# A nanobody interface with the copper resistance protein CopC

The target is the copper resistance protein CopC from Alphaproteobacteria.

Target sequence: MNHFLKLLTLVSFGTAVFSQALAHSDIEMTIPDNEAILEEVPETITIHMISKVRLTKVEMQYEDHPIVKIDISEYKKFQKEFTLTIETMGAGIYGIFWRALGQDGHPMNGSFTFTVIE

Starting nanobody, numbered sequentially along the chain: DVQLVESGGGLVQPGGSLRLSCAYSGSIDSIKIVDWYRQAPGKERELVAGIGSEDSPGADSTNYADSVKGRFTISRDSAKNTVYLQMNSLKPEDTAVYYCNAYVDDDYSPATYWGQGTQVTVSS

Predicted starting complex, target first:
């Protein structure tokens, strides 16, 4: 006895398109580079996007400290390059987490890290 | 989960006015930004105006496309869970389907939600 007919209710074509869009929506570069090792804490970070975006949130985590918001209030327009001032916390691992909206209204997010030795 | 319903579109003469409404419901406390987009036939969807920001707790910041500055005004009535787009001095090039978009920001995954759209036609 067998005939366990599985109902095909999966709609996957939308997922495939969305996945493809995410694969092409990347940062062009960051300063510091992702996973960079530095001897001094930078006063600023720079994010270069592949396409124009509107930043909606940027956060920083130093080591195991609480996440803090980075001030993005001067960047209200769609643009490719963002330079942001960060708090200097000393030697250690810094994580940067960003969120943005594309010109077509789709959401994007990503992260990068750098380490300050000494 | 957020749901958006646009209303207020229609046919109007050049120089006329319309007010669009975007009523939002569901998990509304997570909504940080509400935007109006439009898409004219054969064109890409474009931002018209936006209200809200994660960076300014308690204050509503606004932004506008250059093509609508001085003619369109975005506003929010939180008591009615509604964002408005007041459109004055309408031009034929404002003809489009207007969409409301809500940006939801939680700790794990940002998301946007779209309404169904409302047609605005500016024709003599």
């Amino acid at each position: 006895m067998n005939h366990f007919l599985k109902l095909l209710t999966l709609v996957s074509f939308g997922t495939a398109v969305f996945s493809q869009a995410l694969a092409h929506s990347d940062i062009e570069m960051t300063i510091p580079d992702n996973e960079a090792i530095l001897e001094e804490v930078p006063e600023t970070i720079t994010i270069h996007m592949i396409s124009k975006v509107r930043l909606t949130k940027v956060e920083m985590q130093y080591e195991d400290h609480p996440i803090v918001k980075i001030d993005i209030s001067e960047y209200k327009k769609f643009q490719k390059e963002f330079t942001l001032t960060i708090e200097t916390m000393g030697a250690g691992i810094y994580g940067i987490f960003w969120r943005a909206l594309g010109q077509d209204g789709h959401p994007m997010n990503g992260s990068f890290t750098f380490t300050v030795i000494e | 989960d957020v749901q958006l319903v646009e209303s207020g579109g229609g046919l109007v003469q050049p120089g006329g006015s319309l007010r669009l409404s975007c009523a939002y419901s569901g998990s509304i406390d997570s909504i940080k930004i509400v935007d109006w987009y439009r898409q004219a036939p054969g064109k890409e969807r474009e931002l018209v105006a936006g209200i809200g920001s994660e960076d300014s707790p308690g204050a509503d910041s606004t932004n506008y496309a250059d093509s609508v500055k001085g003619r369109f005004t975005i506003s929010r009535d939180s008591a009615k869970n509604t964002v408005y787009l007041q459109m004055n001095s309408l031009k034929p090039e404002d003809t489009a389907v207007y969409y409301c978009n809500a940006y939801v920001d939680d700790d794990y995954s940002p998301a946007t939600y779209w309404g169904q759209g409302t047609q605005v036609t500016v024709s003599s």

All structures and binding effects described here are computed, and none has been measured.

## CDR2 and CDR3 against the target's charged residues

The first mutant combines two swaps in the binder, aspartate 55 to tyrosine and proline 110 to lysine. Asp55, in CDR2, rests against target Ile72 near the like-charged Asp71, while Pro110, in CDR3, lies against target Arg99 and Asn109. Predicted binding is greatly reduced, and the starting design remains the parent sequence. The model cannot place the mutant reliably. Repulsion between the new lysine and Arg99 is plausible, although this pair alone cannot assign the cause.

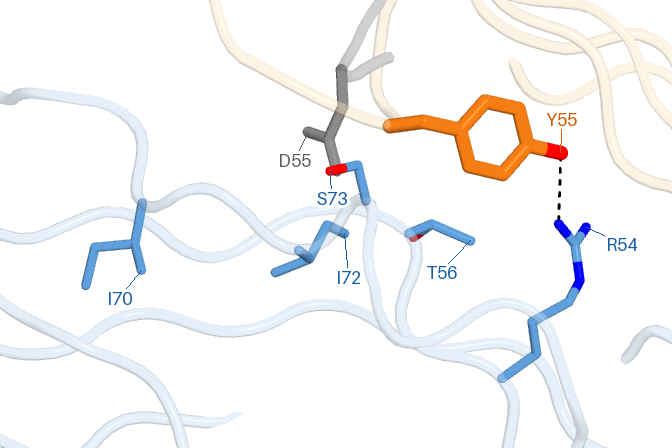
Aspartate 55 to tyrosine near target Ile70, Ile72 and Ser73, with the old side chain gray, the new one orange and target residues blue. Each close-up shows one of several predicted models, with close polar atoms joined by dashes; the text goes by what most predictions agree on, which may be fewer bonds.

Aspartate 55 to tyrosine is next made alone, again removing the charge beside target Asp71. Predicted binding is essentially unchanged, and the swap is not kept. Tyr55 still touches target Ile72, but binder Glu54 loses its packing and salt bridge with target Lys57. By inference, the earlier loss owes more to Lys110, alone or in combination.

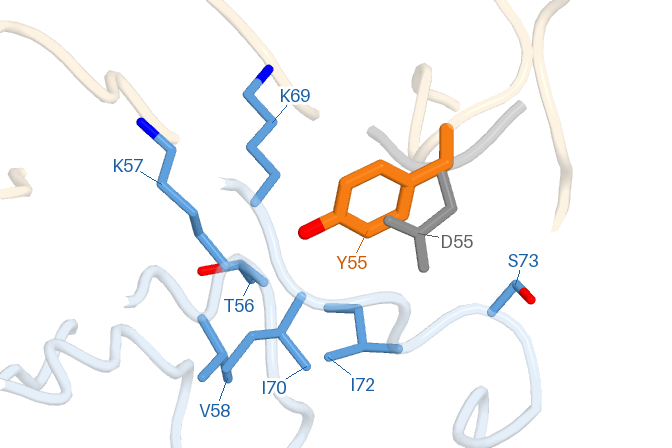
Aspartate 55 to tyrosine, shown with target Lys57, Ile72 and their neighbors.

In CDR3, aspartate 105 to leucine replaces a side chain that forms salt bridges with target Lys57 and Arg99. The result is a large predicted loss, and Asp105 stays. No dependable complex emerges, probably because leucine, though similar in shape, offers nothing to either positive charge.

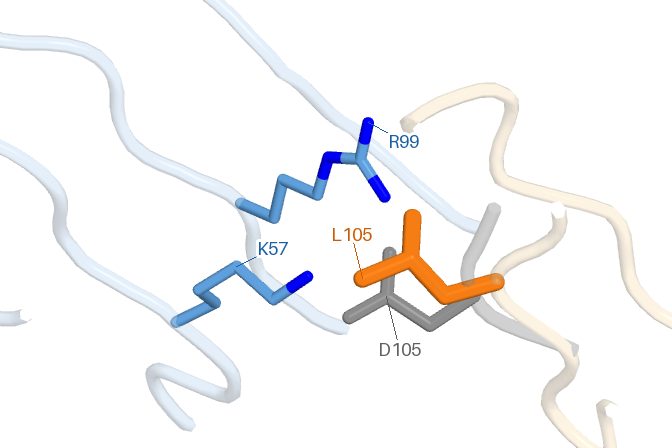
Aspartate 105 to leucine beside target Lys57 and Arg99, with the mutant laid onto the parent's pose.

## The surface around target Thr56 and Leu101

Tyrosine 103 to valine is paired with threonine 112 to valine. Tyr103 hydrogen-bonds to target Thr56 and lies against both it and Leu101, while Thr112 touches target Pro107. The mutant is about level with the parent sequence by the score and is not adopted. The binder shifts, with Val103 meeting Thr56 and Val112 meeting Leu101. Binder Tyr37 loses its hydrogen bond to target Gly105, and binder Glu54 separates from target Lys57. New contacts may compensate, including binder Ile33 against target Lys76 and a backbone hydrogen bond between binder Leu47 and target Gln103.

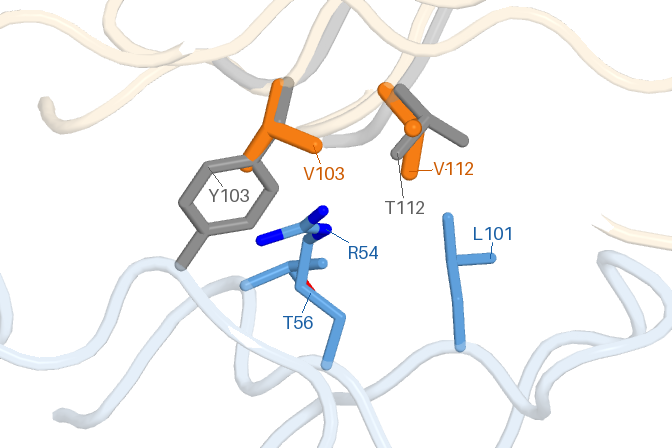
Tyrosine 103 to valine and threonine 112 to valine near target Arg54, Thr56 and Leu101, with the old binder laid onto the new pose.

Tyrosine 103 to proline removes the same ring from target Thr56 and Leu101, this time with Thr112 intact. By the model, this mutant is far less likely to bind, and it is dropped. Its placement is uncertain. Proline cannot supply the hydroxyl's hydrogen bond and may also distort the CDR3 backbone.

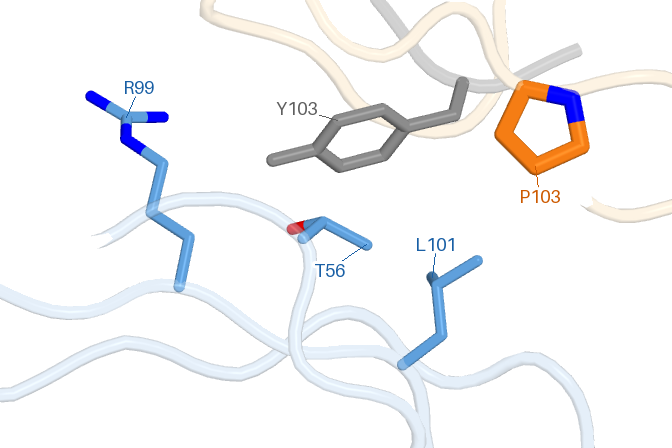
Tyrosine 103 to proline, shown with target Thr56, Arg99 and Leu101.

The next mutant carries isoleucine 33 to threonine and aspartate 55 to glutamate. Ile33, in CDR1, only grazes target Arg54 and Thr56, and Asp55 sits by target Asp71 and Ile72. Predicted binding is much weaker, so neither swap is retained. With no reliable complex to inspect, the cause stays open: threonine offers less nonpolar surface, while glutamate carries the negative charge on a longer arm.

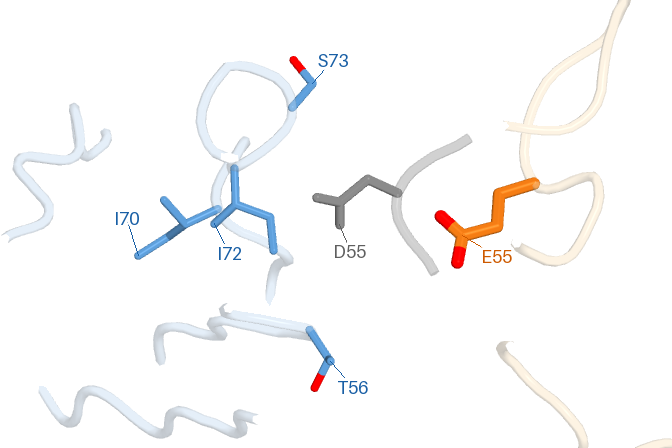
Aspartate 55 to glutamate near target Ile70, Ile72 and Ser73, with the mutant laid onto the parent's pose.

Tyrosine 103 to leucine puts an aliphatic group in place of the ring that meets target Thr56 and Leu101. The mutant is inferior by the score and is set aside. The model finds no convincing binding mode, which suggests that hydrophobicity alone does not replace tyrosine's flat shape and hydroxyl.

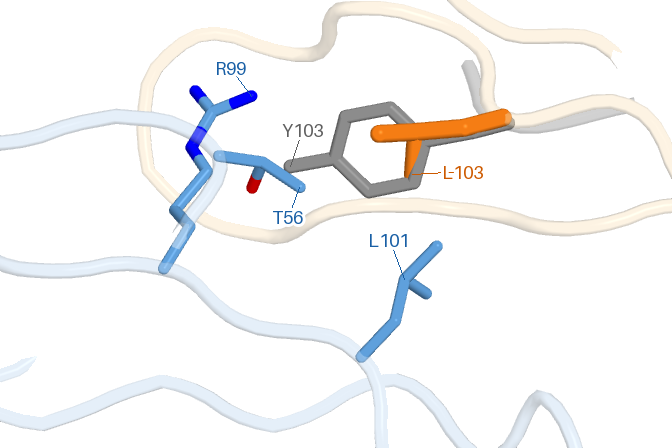
Tyrosine 103 to leucine beside target Thr56, Arg99 and Leu101.

Tyrosine 103 to lysine brings a flexible, charged chain to the same Thr56 and Leu101 contact. A large predicted loss follows, and Tyr103 is retained. The complex is again poorly defined. Beyond losing the ring, the binder may pay for placing a positive charge near target Arg99.

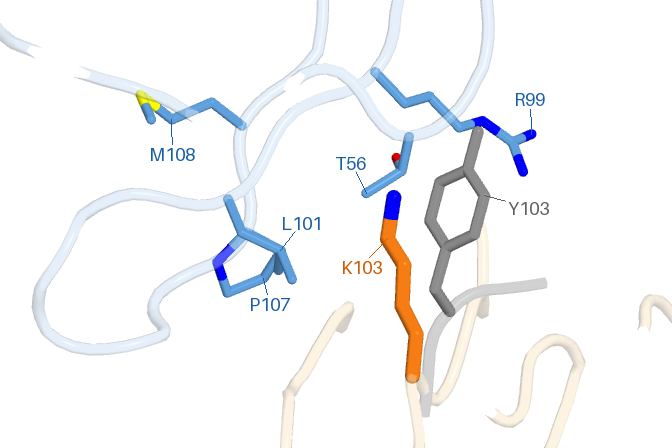
Tyrosine 103 to lysine among target Thr56, Arg99, Leu101 and Pro107.

## CDR3 along the target strand from Gly105 to Asn109

Aspartate 107 to glycine is combined with proline 110 to isoleucine. The backbone of Asp107 hydrogen-bonds to target Arg99, and Pro110 contacts target Arg99 and Asn109. Predicted binding is improved, and this mutant becomes the parent sequence. Ile110 keeps proline's partners and also reaches target Pro107 and Met108. Gly107 only brushes Arg99, and binder Asp106 loses its backbone hydrogen bond to that residue. Broader nonpolar packing is a plausible explanation, but neither swap is tested alone.

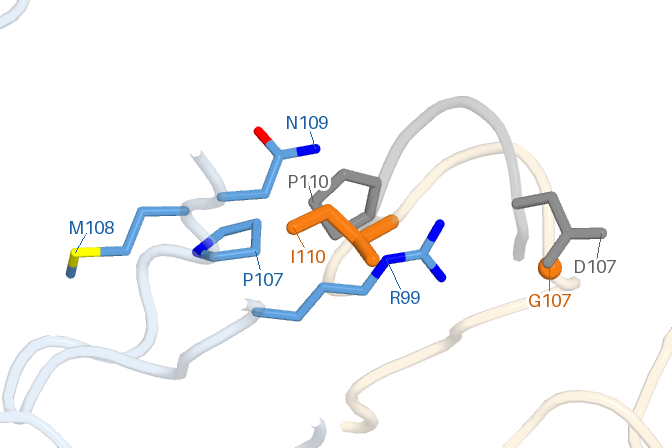
Proline 110 to isoleucine and aspartate 107 to glycine near target Arg99, Pro107, Met108 and Asn109, with the old binder laid onto the new pose.

On this background, tyrosine 103 to methionine accompanies threonine 112 to tyrosine. Tyr103 faces target Thr56 and Leu101, while Thr112 touches target Pro107 and now hydrogen-bonds to the backbone of Gly105. The mutant is far inferior by the score and is discarded. It has no trustworthy placement. Loss of the ring at 103, crowding at 112, or both could be responsible.

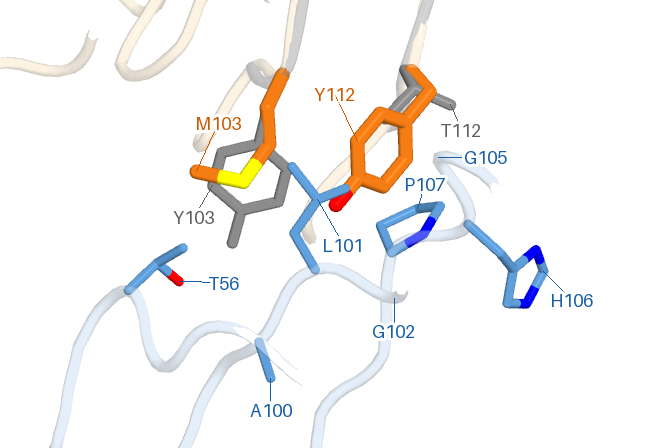
Threonine 112 to tyrosine and tyrosine 103 to methionine near target Thr56, Leu101, Gly105 and Pro107, with the mutant laid onto the parent's pose.

## CDR1 and the base of CDR2

Valine 34 to methionine alters a CDR1 residue with no persistent target contact. Predicted binding is stronger, and Met34 enters the parent sequence. Methionine makes no lasting contact either, although binder Arg45 gains a hydrogen bond to the backbone of target Asp104. The effect may be indirect, perhaps through packing within the nanobody.

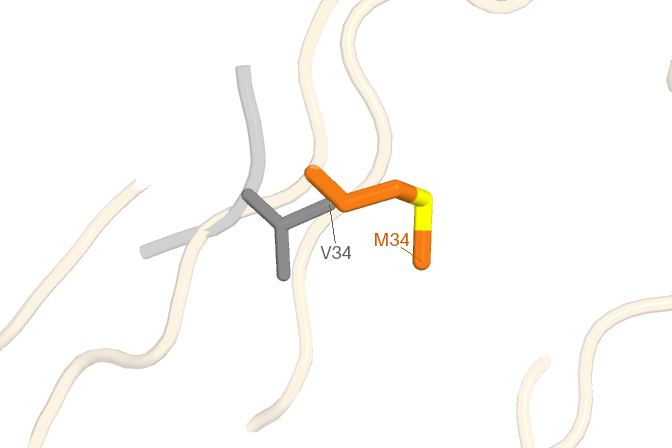
Valine 34 to methionine, with no target residue close enough to be drawn.

Glycine 52 to aspartate adds a charge at a CDR2 position that also lacks a regular partner on the target. There is no appreciable predicted gain or loss, and Gly52 stays. Asp52 does not engage the target itself. Target Lys57 loses its contacts with binder Glu54 and regains a salt bridge with binder Asp105, changes that may roughly cancel.

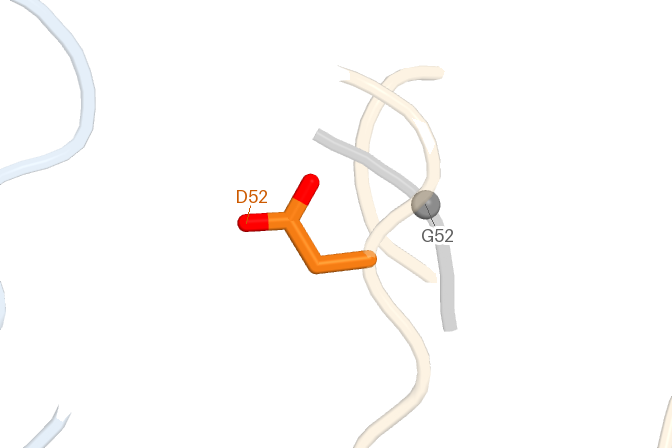
Glycine 52 to aspartate, with no target residue near enough to appear.

Aspartate 35 to glycine removes a CDR1 side chain that forms a salt bridge with target Arg54. The predicted gain is large, and the swap is carried forward. Gly35 has no stable contact, but binder Ile33 now settles against target Arg54 and Leu101, and binder Tyr37 recovers its hydrogen bond to the backbone of target Gly105. Binder Arg45 gives up its recent hydrogen bond, and binder Glu54 no longer rests on target Thr56 and Lys57. Removing the aspartate probably lets its neighbors fit more closely and may avoid the cost of stripping water from a charged group.

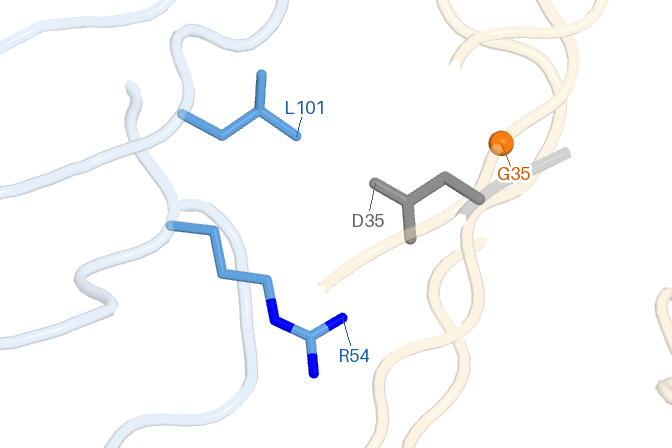
Aspartate 35 to glycine, shown with target Arg54 and Leu101.

## The loops near target Arg99 and Lys57

Serine 109 to asparagine changes a CDR3 residue that only skims target Arg99. Predicted binding is about the same, and the parent sequence stands. The binder's new Asn109 is just as peripheral, which may explain the indifference. Elsewhere, binder Tyr37 gains a hydrogen bond to the backbone of target Gln103, while binder Asn63 loses one to that of target Phe78.

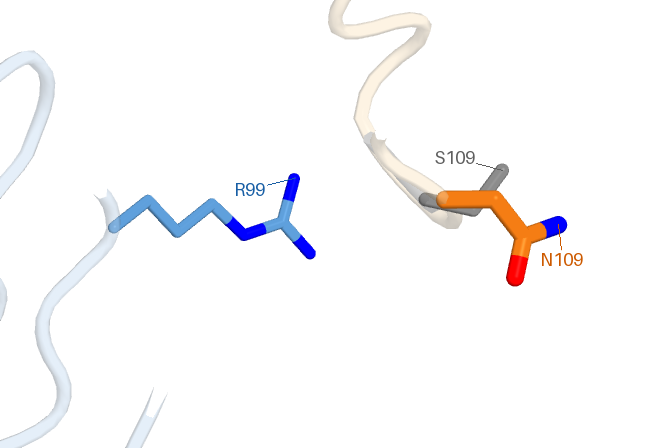
Serine 109 to asparagine beside target Arg99.

Glutamate 54 to tyrosine replaces a CDR2 residue that by now has no consistent target contact. The model rates this mutant less likely to bind, and it is not kept. Tyr54 nevertheless lies against target Arg54, Thr56 and Ile72 and hydrogen-bonds to the backbone of Tyr75. These added contacts do not explain the loss, which may instead reflect removal of a negative charge near a basic surface.

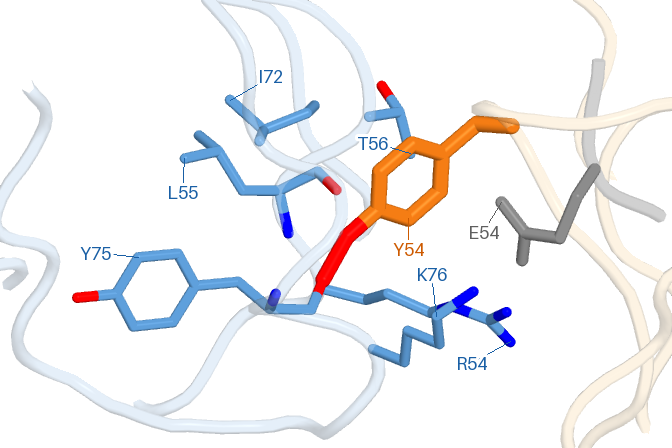
Glutamate 54 to tyrosine among target Arg54, Thr56, Ile72 and Tyr75, with the old binder laid onto the new pose.

Glutamate 54 to threonine puts a small, neutral side chain at the same unengaged position. Predicted binding is sharply reduced, so Glu54 remains. Thr54 finds no steady partner, the binder shifts, and its Tyr37 and Asn63 lose their hydrogen bonds to the backbones of target Gly105 and Phe78, respectively. Both replacements remove the charge, consistent with a longer-range electrostatic role for glutamate.

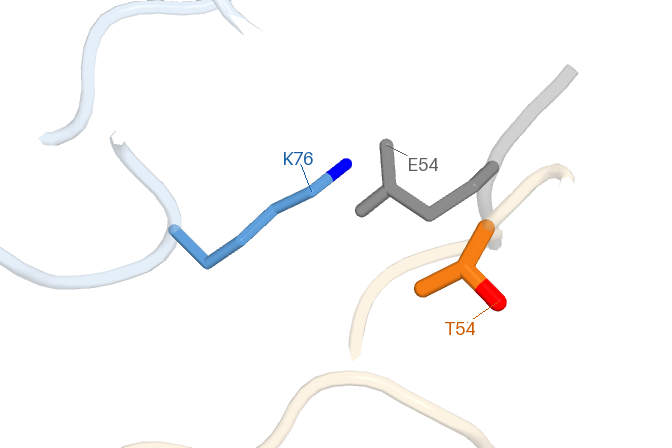
Glutamate 54 to threonine near target Lys76, with the old binder laid onto the new pose.

Aspartate 105 to asparagine neutralizes a residue that rests against target Arg99 and forms salt bridges with it and Lys57. The mutant is far inferior by the score and is rejected. The model yields no reliable complex. Since asparagine preserves size and polarity yet suffers a large loss as leucine did, the negative charge appears to be what matters.

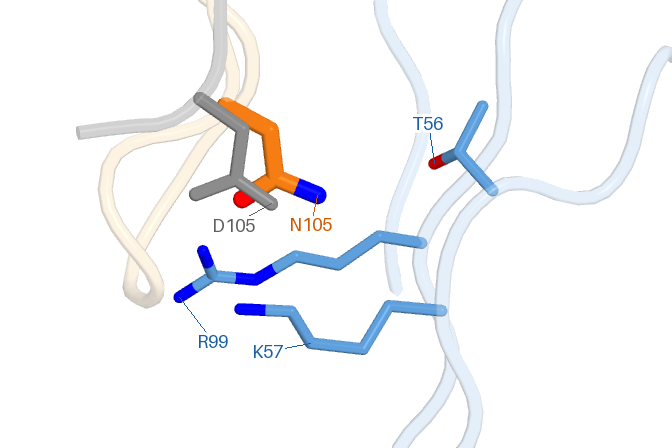
Aspartate 105 to asparagine near target Thr56, Lys57 and Arg99, with the mutant laid onto the parent's pose.

## The interface as a whole

The best design carries valine 34 to methionine, aspartate 35 to glycine, aspartate 107 to glycine and proline 110 to isoleucine. Its predicted binding is far stronger than that of the starting nanobody, and its interface is modelled with confidence.

Final sequence: DVQLVESGGGLVQPGGSLRLSCAYSGSIDSIKIMGWYRQAPGKERELVAGIGSEDSPGADSTNYADSVKGRFTISRDSAKNTVYLQMNSLKPEDTAVYYCNAYVDDGYSIATYWGQGTQVTVSS

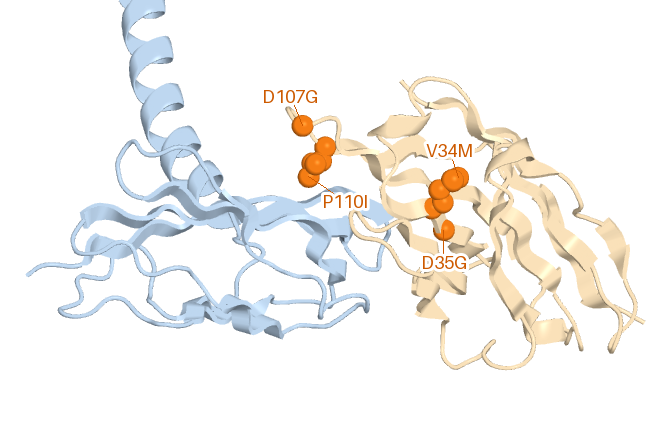
The whole final complex, with the target pale blue, the binder pale orange and the side chains that differ from the start as orange spheres.

The predictions favor a CDR3 with an aspartate at 105 to pair with target Lys57 and Arg99, and a tyrosine at 103 to hydrogen-bond to target Thr56 and cover Ala100, Leu101 and Pro107. They also favor a nonpolar isoleucine at 110, introduced together with glycine at 107. Around these positions, binder Tyr37, Asn101 and Thr112 hydrogen-bond to the backbone of target Gly105, with binder Trp114 alongside, while binder Leu47, Ser61 and Asn63 meet the target loop bearing Lys76 and Phe78. Of these supporting residues, only Thr112 is ever varied.

In CDR1, the model prefers methionine at 34 and glycine at 35, with Ile33 lying against target Arg54 and Leu101. In CDR2, it prefers glutamate at 54 even without a steady contact.

The changes it disfavors are neutralizing binder positions 54 or 105, replacing Tyr103 on its own with proline, leucine or lysine, and probably placing a positive charge at 110. Individual contacts are an incomplete guide on this surface: predicted binding improves when the salt bridge at 35 is removed and weakens when a tyrosine at 54 adds new packing.